# Reviewing nanobody variants against ribosomal protein bL21

The target was bL21, a protein of the large ribosomal subunit, from Verrucomicrobiae.

Target sequence: MYAVVKTGGRQYKVTEGATIEVNRVRGDEGSSLTLDSVLMVNHDGSVKIGAPTLDGATVEAEVIRHTRGPKLVVWKMKRRKGYRNKNGHRQDLSVLKINKINV

Starting nanobody: QVQLQESGGGLVQAGGSLRLSCAASGNIFRIIYEGWYRQAPGKERELVAGILDGGEINYADSVKGRFTISRDNAKNTVYLQMNSLKPEDTAVYYCAVFAYESEYTNEVKTYWGQGTQVTVSS

The two are predicted to dock like this:
Amino acid sequence: MYAVVKTGGRQYKVTEGATIEVNRVRGDEGSSLTLDSVLMVNHDGSVKIGAPTLDGATVEAEVIRHTRGPKLVVWKMKRRKGYRNKNGHRQDLSVLKINKINV
Amino acid sequence: QVQLQESGGGLVQAGGSLRLSCAASGNIFRIIYEGWYRQAPGKERELVAGILDGGEINYADSVKGRFTISRDNAKNTVYLQMNSLKPEDTAVYYCAVFAYESEYTNEVKTYWGQGTQVTVSS
């Protein structure tokens, strides 16, 4: 069984017990949150799709930690002679443990 | 950027047939689910038919036995053959795709077409 959830303006495929990295969510490490924007659920081939979300469907998760993604290096910038500008952009992320998918 | 374009909609009498096409303008990375949805005026959008990444097909109960979904990988196109059409099938039909954003994340990208009108007269 899996679901597709929307959080932080992005969508993620999740399963119970999985750990995922998402855009930073609110809440302290160790806290719980409920993701209530569930776009689809696949329960062993039985698919439900929301319009755009499934009413009553939720995903319960735990914030494991907040972190930042790796620095991004744009390959085109390495072609310029005399210029090296590492993209200092790093995404603020949260690691979530998916505890339960409620349908 | 990948765009989905529906075609094949129109006006048809009850009992008639239409074939909808959904063409993608480019490659979509690792599809999770793709299919057809419809929305009648004043109603919520509903699933009509879809194909899972393993090839399993789902139909809404209201269209089972009348509609057939298929995919032509060479043309990067999903079809919906609609037979024995009823006035209740009147709606805007949308194609949609759920796919992975990249190999290294669970992030999903959703693609929606602009919709094509299907009108079934009595």
């Amino acid at each position: 069984m899996y679901a597709v959830v929307k959080t932080g303006g992005r969508q993620y495929k999740v399963t119970e017990g999985a750990t995922i990295e998402v855009n930073r969510v609110r809440g302290d490490e160790g806290s719980s949150l409920t993701l209530d924007s569930v776009l689809m659920v696949n329960h062993d081939g039985s698919v439900k799709i929301g319009a755009p979300t499934l009413d009553g469907a939720t995903v319960e998760a735990e914030v494991i930690r907040h972190t930042r993604g790796p620095k991004l290096v744009v390959w085109k910038m390495k072609r310029r002679k005399g210029y090296r500008n590492k993209n200092g952009h790093r995404q603020d992320l949260s690691v979530l443990k998916i505890n339960k998918i409620n349908v | 950027q990948v765009q989905l374009q529906e075609s094949g909609g129109g006006l048809v009498q009850a009992g008639g047939s239409l074939r909808l096409s959904c063409a993608a303008s480019g490659n979509i990375f690792r599809i999770i689910y793709e299919g057809w949805y419809r929305q009648a005026p004043g109603k919520e959008r509903e699933l009509v038919a879809g194909i899972l990444d393993g090839g399993e097909i789902n139909y809404a109960d209201s269209v089972k036995g009348r509609f057939t979904i298929s995919r032509d990988n060479a043309k990067n196109t999903v079809y919906l053959q609609m037979n024995s059409l009823k006035p209740e099938d009147t709606a805007v039909y949308y194609c949609a795709v759920f796919a992975y954003e990249s190999e290294y994340t669970n992030e999903v990208k959703t693609y929606w077409g602009q919709g094509t009108q299907v009108t079934v007269s009595s």

The site lay mostly on the target's strands, spanning Tyr2, Val4, Arg10 to Lys13, Ile20 and much of the stretch from Leu39 to Ile49, including the loop at Asp44 and Gly45. Numbering is sequential along each chain and follows no antibody scheme.

All structures and binding effects here are computed predictions, with no experimental measurements behind them. Each variant was compared with its parent, the best design up to that point, and mutations were always in the binder.

## Tyr33Arg/Phe98Tyr/Tyr100Asn

In CDR1, Tyr33 rested against the target's Met40, Val47 and Ile49. In CDR3, Phe98 met target Val4 and Met40, while Tyr100 hydrogen-bonded to target Lys13. The predicted binding verdict was strongly unfavorable. No reliable pose emerged, though a charge and an extra hydroxyl plausibly suited the nonpolar patch poorly.

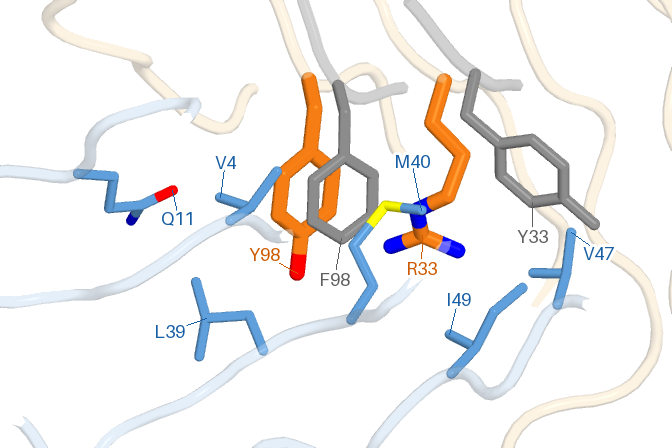
Tyr33Arg and Phe98Tyr near target Val4, Met40, Val47 and Ile49, with old side chains gray, new ones orange and target residues blue. These views use one predicted model apiece and draw its polar contacts as dashes; the text goes by what most predictions agree on, which may be fewer bonds.

## Tyr33Leu/Glu56Tyr/Glu107Arg

Besides Tyr33, this variant changed Glu56 in CDR2, beside target Gly45, and Glu107 in CDR3, which formed a salt bridge with target Arg10. The short version: worse binding was predicted. Leu33 reached only Met40, Tyr56 stayed by Gly45, and Arg107 faced Arg10 with a like charge. Repulsion and reduced nonpolar coverage could both have contributed.

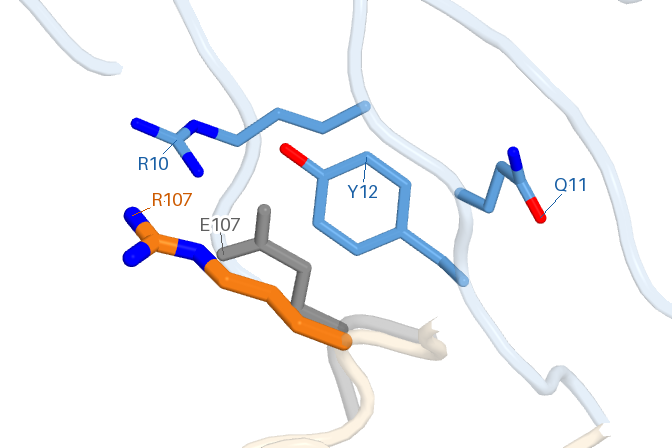
Glu107Arg beside target Arg10, Gln11 and Tyr12.

## Phe98Met/Val108Gln

Phe98 lay on the nonpolar patch, while Val108 in CDR3 nestled against target Val4, Gln11, Tyr12 and Lys13, with a backbone hydrogen bond to Gln11. Next to the parent, this variant was predicted to bind far worse. It could not be placed with confidence. Valine favors extended backbones, so a flexible, polar glutamine may have unsettled the pairing, although Met98 could also have been responsible.

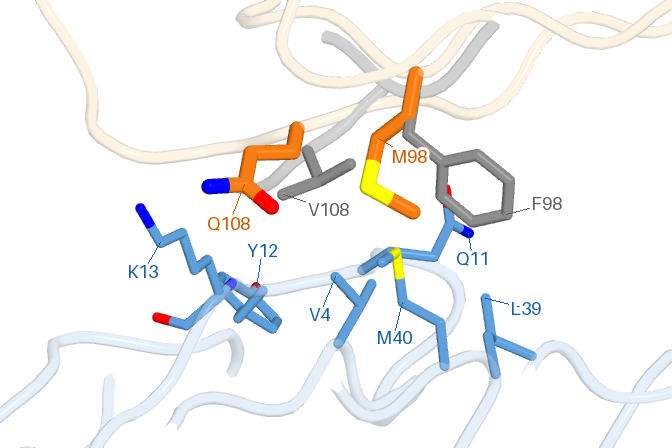
Val108Gln and Phe98Met laid onto the parent's pose, near target Val4, Gln11 to Lys13, Leu39 and Met40.

## Tyr33Gln/Phe98Lys

Both aromatic residues contacting target Met40 were exchanged for polar ones. The computed verdict on binding was unfavorable. Gln33 retained only Ile49, Lys98 met Leu39, and framework Arg45 left target Ala51. Uncovering Met40 was a likely cost.

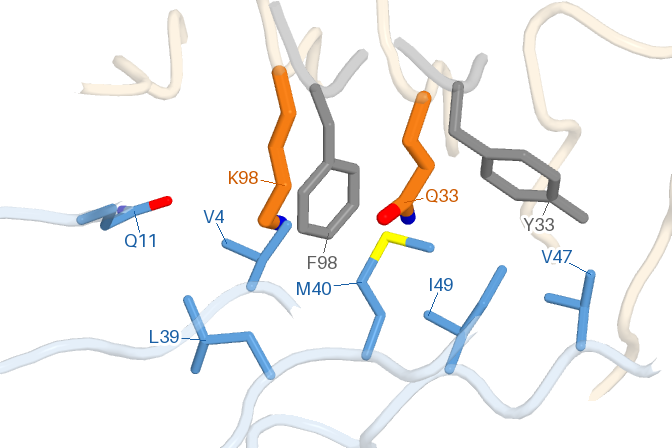
Tyr33Gln and Phe98Lys around target Val4, Leu39, Met40, Val47 and Ile49.

## Ile32Leu/Gly54Asn/Asn58Val

Ile32 in CDR1 leaned on target Tyr2. In CDR2, Gly54 had no lasting contact and Asn58 only grazed target Gly45 and Val47. In short, binding was predicted to improve, and this variant became the parent. Leu32 reached Lys13 as well as Tyr2, Val58 settled against Val47, and Asn54 remained free. The added nonpolar contact probably helped, even though Val108 lost touch with Tyr12.

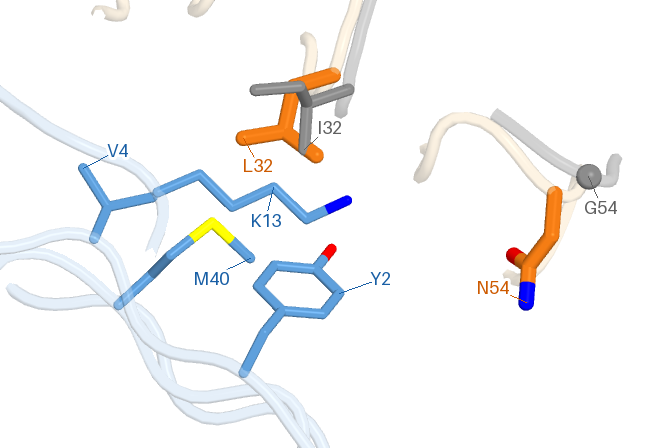
Ile32Leu and Gly54Asn with target Tyr2, Val4, Lys13 and Met40.

## Tyr33Phe/Asp53Thr

Tyr33 now covered target Met40 and Ile49, and Asp53 in CDR2 brushed target Tyr2. The variant was expected to bind less well than its parent. Phe33 kept only Ile49, Thr53 made no stable contact, and binder Asn106 lost a hydrogen bond to the Lys13 backbone. Either mutation may have loosened the fit.

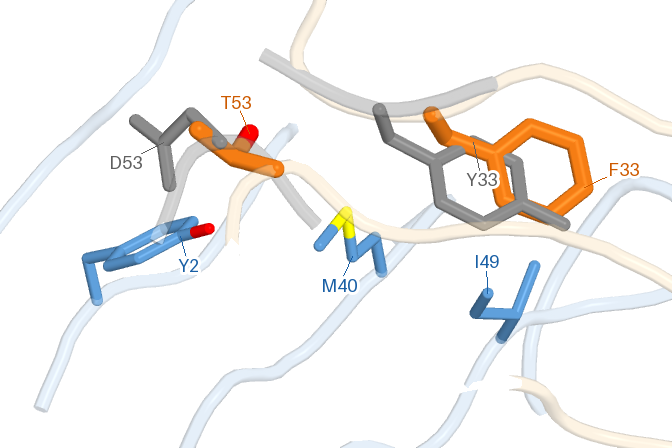
Tyr33Phe and Asp53Thr with target Tyr2, Met40 and Ile49.

## Leu32Ile/Tyr33Trp/Asn106Asp

Leu32 touched target Tyr2 and Lys13, Tyr33 sat on the nonpolar patch, and Asn106 in CDR3 hydrogen-bonded to the Lys13 backbone. The predicted verdict was heavily unfavorable, with no dependable pose. Aspartate lacks asparagine's side-chain donor, which may have mattered, but the CDR1 mutations were equally suspect.

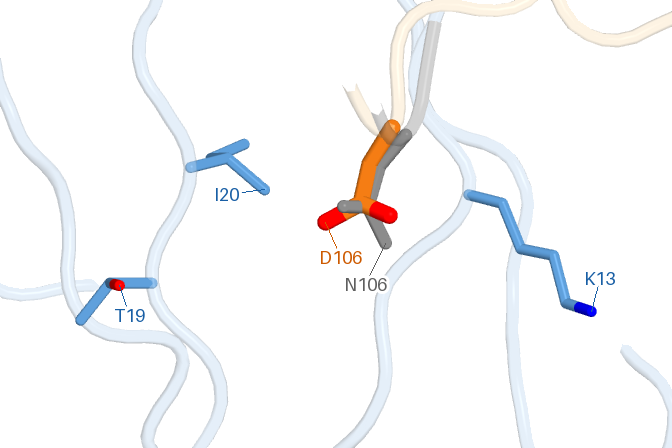
Asn106Asp near target Lys13, Thr19 and Ile20.

## Leu32Ile/Asn106Phe/Glu107Asp

The same reversion at Leu32 accompanied mutations of Asn106, paired with target Lys13, and Glu107, the partner of target Arg10. The short version: much worse predicted binding. The pose was unresolved. Phenylalanine offers no side-chain hydrogen bond, and the shorter aspartate might have struggled to reach Arg10.

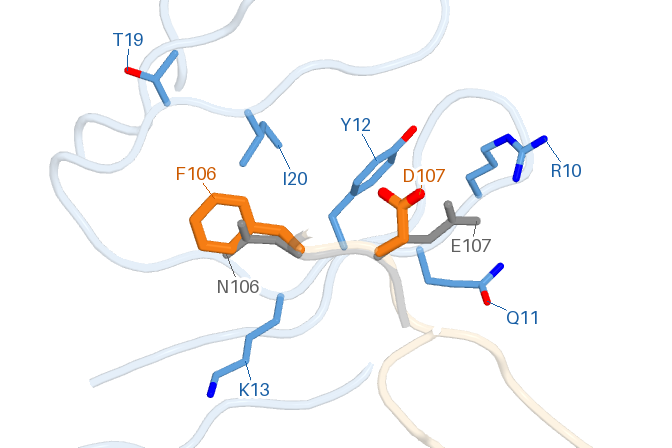
Asn106Phe and Glu107Asp beside target Arg10 to Lys13, Thr19 and Ile20.

## Phe98Leu/Tyr100Val/Thr110Asn

In this parent's CDR3, Phe98 contacted target Leu39 and Met40, Tyr100 bonded to Lys13, and Thr110 skimmed Gln11. Against the parent, modelled binding was far worse. Without a trustworthy pose, contacts could not explain the loss.

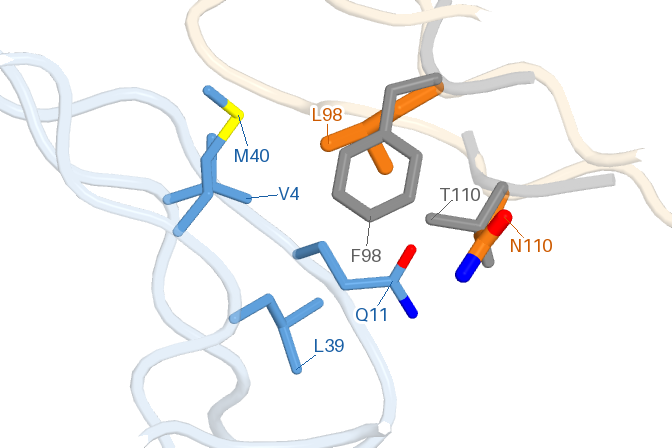
Phe98Leu and Thr110Asn near target Val4, Gln11, Leu39 and Met40.

## Leu52Trp/Asp53Thr/Val58Met

Leu52 and Val58 in CDR2 both pressed against target Val47, while Asp53 lay at the edge of Tyr2. The computed verdict was strongly unfavorable, and no convincing complex formed. Two larger side chains may have crowded Val47.

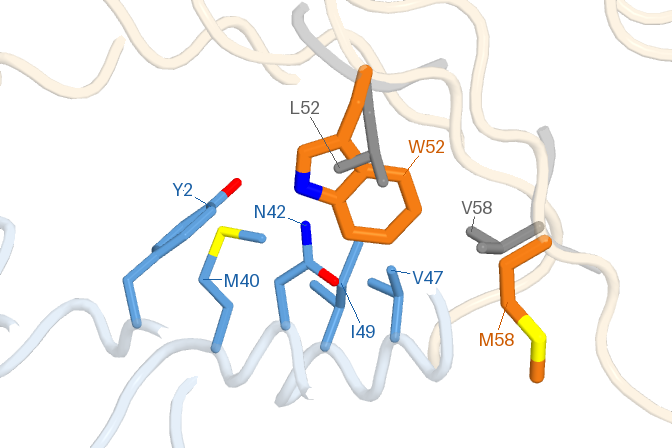
Leu52Trp and Val58Met laid onto the parent's pose, near target Tyr2, Met40, Asn42, Val47 and Ile49.

## Leu32Ile/Tyr33Trp/Lys109Asp

The earlier mutations of Leu32 and Tyr33 returned with one at Lys109 in CDR3, whose positive charge sat near target Arg10. In brief, binding was predicted to be much worse. Ile32 lost Lys13, Trp33 kept Met40 and Ile49, and Asp109 merely grazed Gln11. These modest shifts did not explain so large a drop, but relieving the like-charge pair evidently did not rescue the combination.

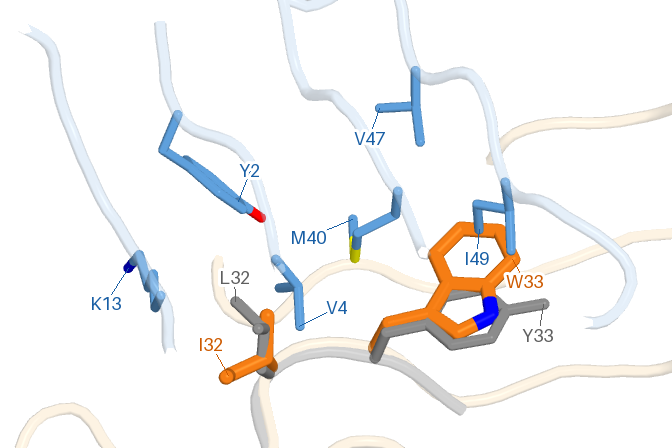
Leu32Ile and Tyr33Trp with target Tyr2, Lys13, Met40, Val47 and Ile49.

## Leu52Ala/Glu56Asn

Leu52 rested on target Val47, and Glu56 made only glancing contact with Gly45. This variant was predicted to bind better than the parent and replaced it. Ala52 still met Val47. Asn56 hydrogen-bonded to target Asn42 and the backbones of His43, Asp44 and Ser46, while binder Leu32 and Asp53 gained hydrogen bonds to Tyr2.

The smaller residue at 52 may have let CDR2 approach more closely, with a neutral amide suiting the loop's exposed backbone. Together they apparently outweighed the loss of framework Tyr37's contact with Ile49 and of an Asn106 bond to Lys13.

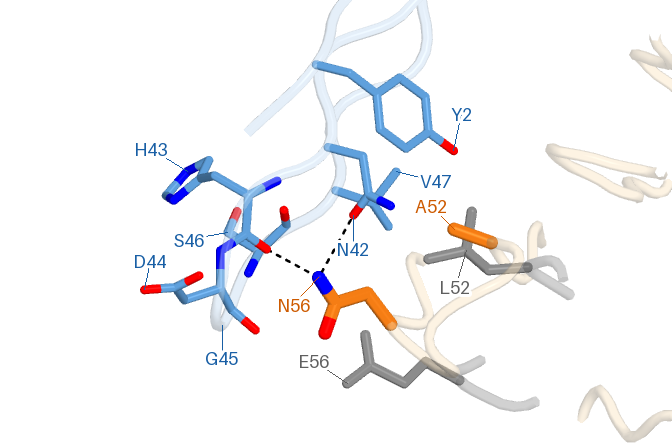
Glu56Asn and Leu52Ala with target Tyr2 and Asn42 to Val47.

## Glu34Met/Ile57Thr/Tyr100Ser

Glu34 in CDR1 had no persistent target contact, Ile57 in CDR2 brushed target Val47, and Tyr100 lay against Lys13 and bonded to it. The predicted verdict was favorable, and all three mutations were carried forward. Met34 and Ser100 made no lasting contact, and Thr57 remained marginal. Asn106 regained its bond to the Lys13 backbone, but the contacts did not clearly explain the gain. Tyr100 was dispensable in this setting.

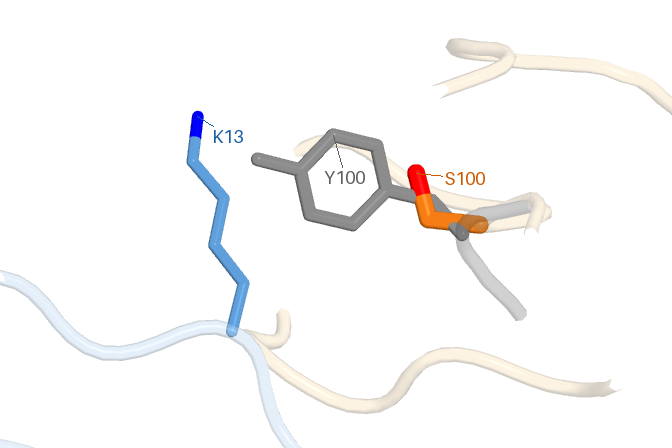
Tyr100Ser near target Lys13.

## Asp53Val/Asn106Tyr/Glu107Trp

Asp53 hydrogen-bonded to target Tyr2, Asn106 engaged the Lys13 backbone and Ile20, and Glu107 paired with Arg10. The short version: far worse binding was expected. No credible pose was found, plausibly because polar partners at separate parts of the site were removed together.

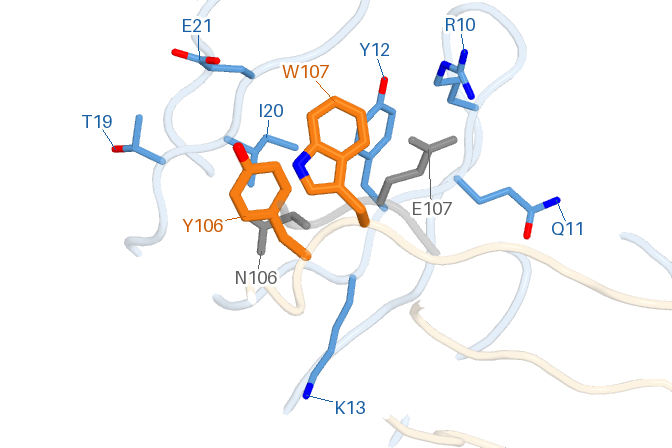
Asn106Tyr and Glu107Trp beside target Arg10 to Lys13 and Thr19 to Glu21.

## Asn54Thr/Asn56Tyr

Both asparagines now hydrogen-bonded to target Asn42, and Asn56 also bonded to the Ser46 backbone. Relative to the parent, predicted binding was worse. Tyr56 still lay along Gly45 to Val47, but those hydrogen bonds vanished, as did the Leu32 bond to Tyr2. Surface contact alone seemed a poor substitute for the amides.

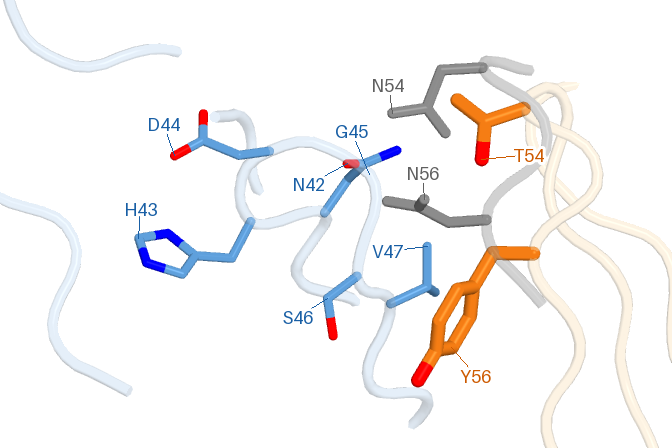
Asn56Tyr and Asn54Thr along target Asn42 to Val47.

## Tyr33Phe/Phe98Ile/Ser100Phe

Tyr33 covered target Met40 and Ile49, Phe98 met Leu39 and Met40, and Ser100 was free. The computed verdict was roughly neutral, and the parent was retained. Phe33 kept both contacts, Ile98 only grazed the patch, and Phe100 reached Lys13. New contacts from framework Tyr37 to target Gly50 and Ala51 may have offset hydrogen bonds lost by Leu32, Asn106 and Val108.

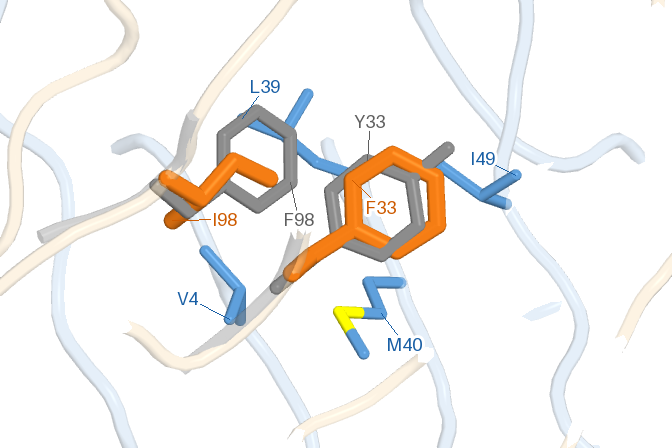
Tyr33Phe and Phe98Ile with target Val4, Leu39, Met40 and Ile49.

## Tyr33Phe/Lys109Glu

Tyr33 lay on target Met40 and Ile49, while Lys109 only skimmed Gln11. In short, the prediction was for worse binding. Both replacements kept those contacts, but Phe98 lost Leu39. That small shift offered only a partial explanation.

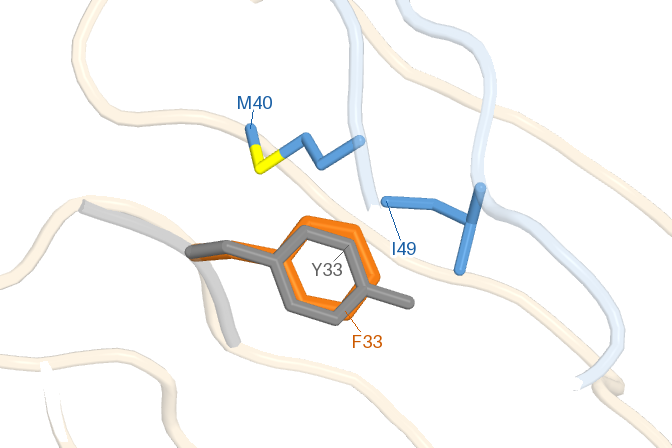
Tyr33Phe against target Met40 and Ile49.

## Tyr33Phe/Ser100Phe

This variant changed Tyr33, on target Met40 and Ile49, and the uninvolved Ser100, while keeping Phe98. It was predicted to bind worse than the parent. Phe33 held its contacts and Phe100 met Lys13, but Phe98 lost Leu39 and Asn106 lost a bond to the Lys13 backbone. Since the same pair was neutral with Phe98Ile added, isoleucine appeared to suit this background better than phenylalanine.

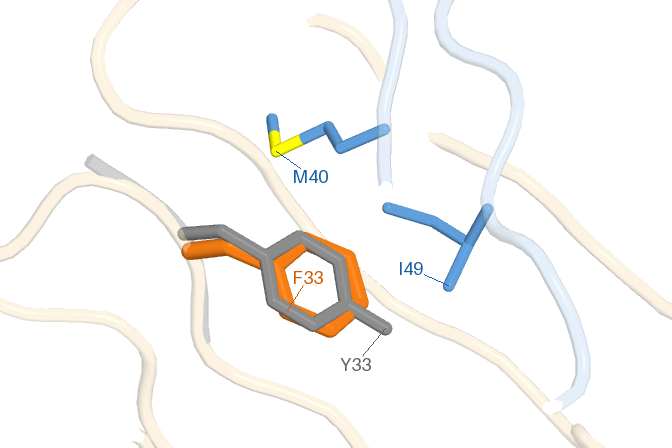
Tyr33Phe beside target Met40 and Ile49.

## The final design

The best design overall was the Glu34Met/Ile57Thr/Tyr100Ser variant, which inherited Ile32Leu/Gly54Asn/Asn58Val and Leu52Ala/Glu56Asn. It was predicted to bind far better than the starting nanobody, with a confidently modelled interface.

Final sequence: QVQLQESGGGLVQAGGSLRLSCAASGNIFRILYMGWYRQAPGKERELVAGIADNGNTVYADSVKGRFTISRDNAKNTVYLQMNSLKPEDTAVYYCAVFASESEYTNEVKTYWGQGTQVTVSS

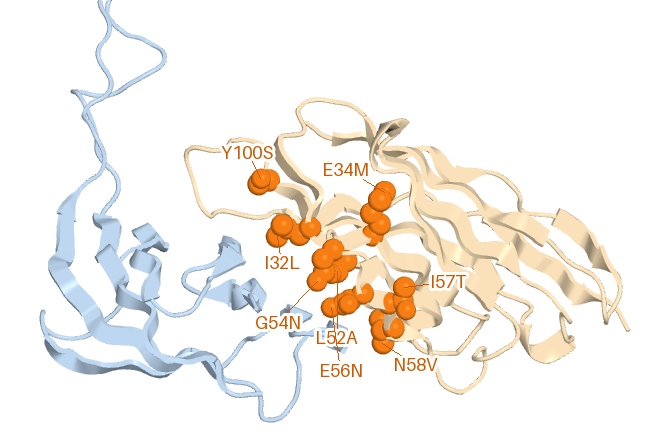
The final complex, with the target pale blue, the binder pale orange and side chains that differ from the start as orange spheres.

## What the target wants from a binder

The predictions favored nonpolar cover for the target's Leu39, Met40 and Ile49, supplied by binder Tyr33 and Phe98. No variant replacing Tyr33 beat its parent, although position 98 accepted isoleucine in one background. Leu32 suited target Tyr2 and Lys13, with Asp53 adding a hydrogen bond to Tyr2.

In CDR2, the favored arrangement placed compact Ala52 and Val58 against target Val47, with amides at 54 and 56 bonding to Asn42 and the adjoining backbone. In CDR3, it kept Asn106 and Val108 paired with the target backbone at Lys13 and Gln11, and Glu107 opposite Arg10. Position 100 needed no aromatic ring.

The predictions argued against polar or charged replacements on the Met40 patch, bulk at 52 and 58, loss of the CDR2 amides, and changes at 106 to 108, including a positive charge facing Arg10. Because mutations always came in groups, these preferences were better supported as combinations than as rules for single residues.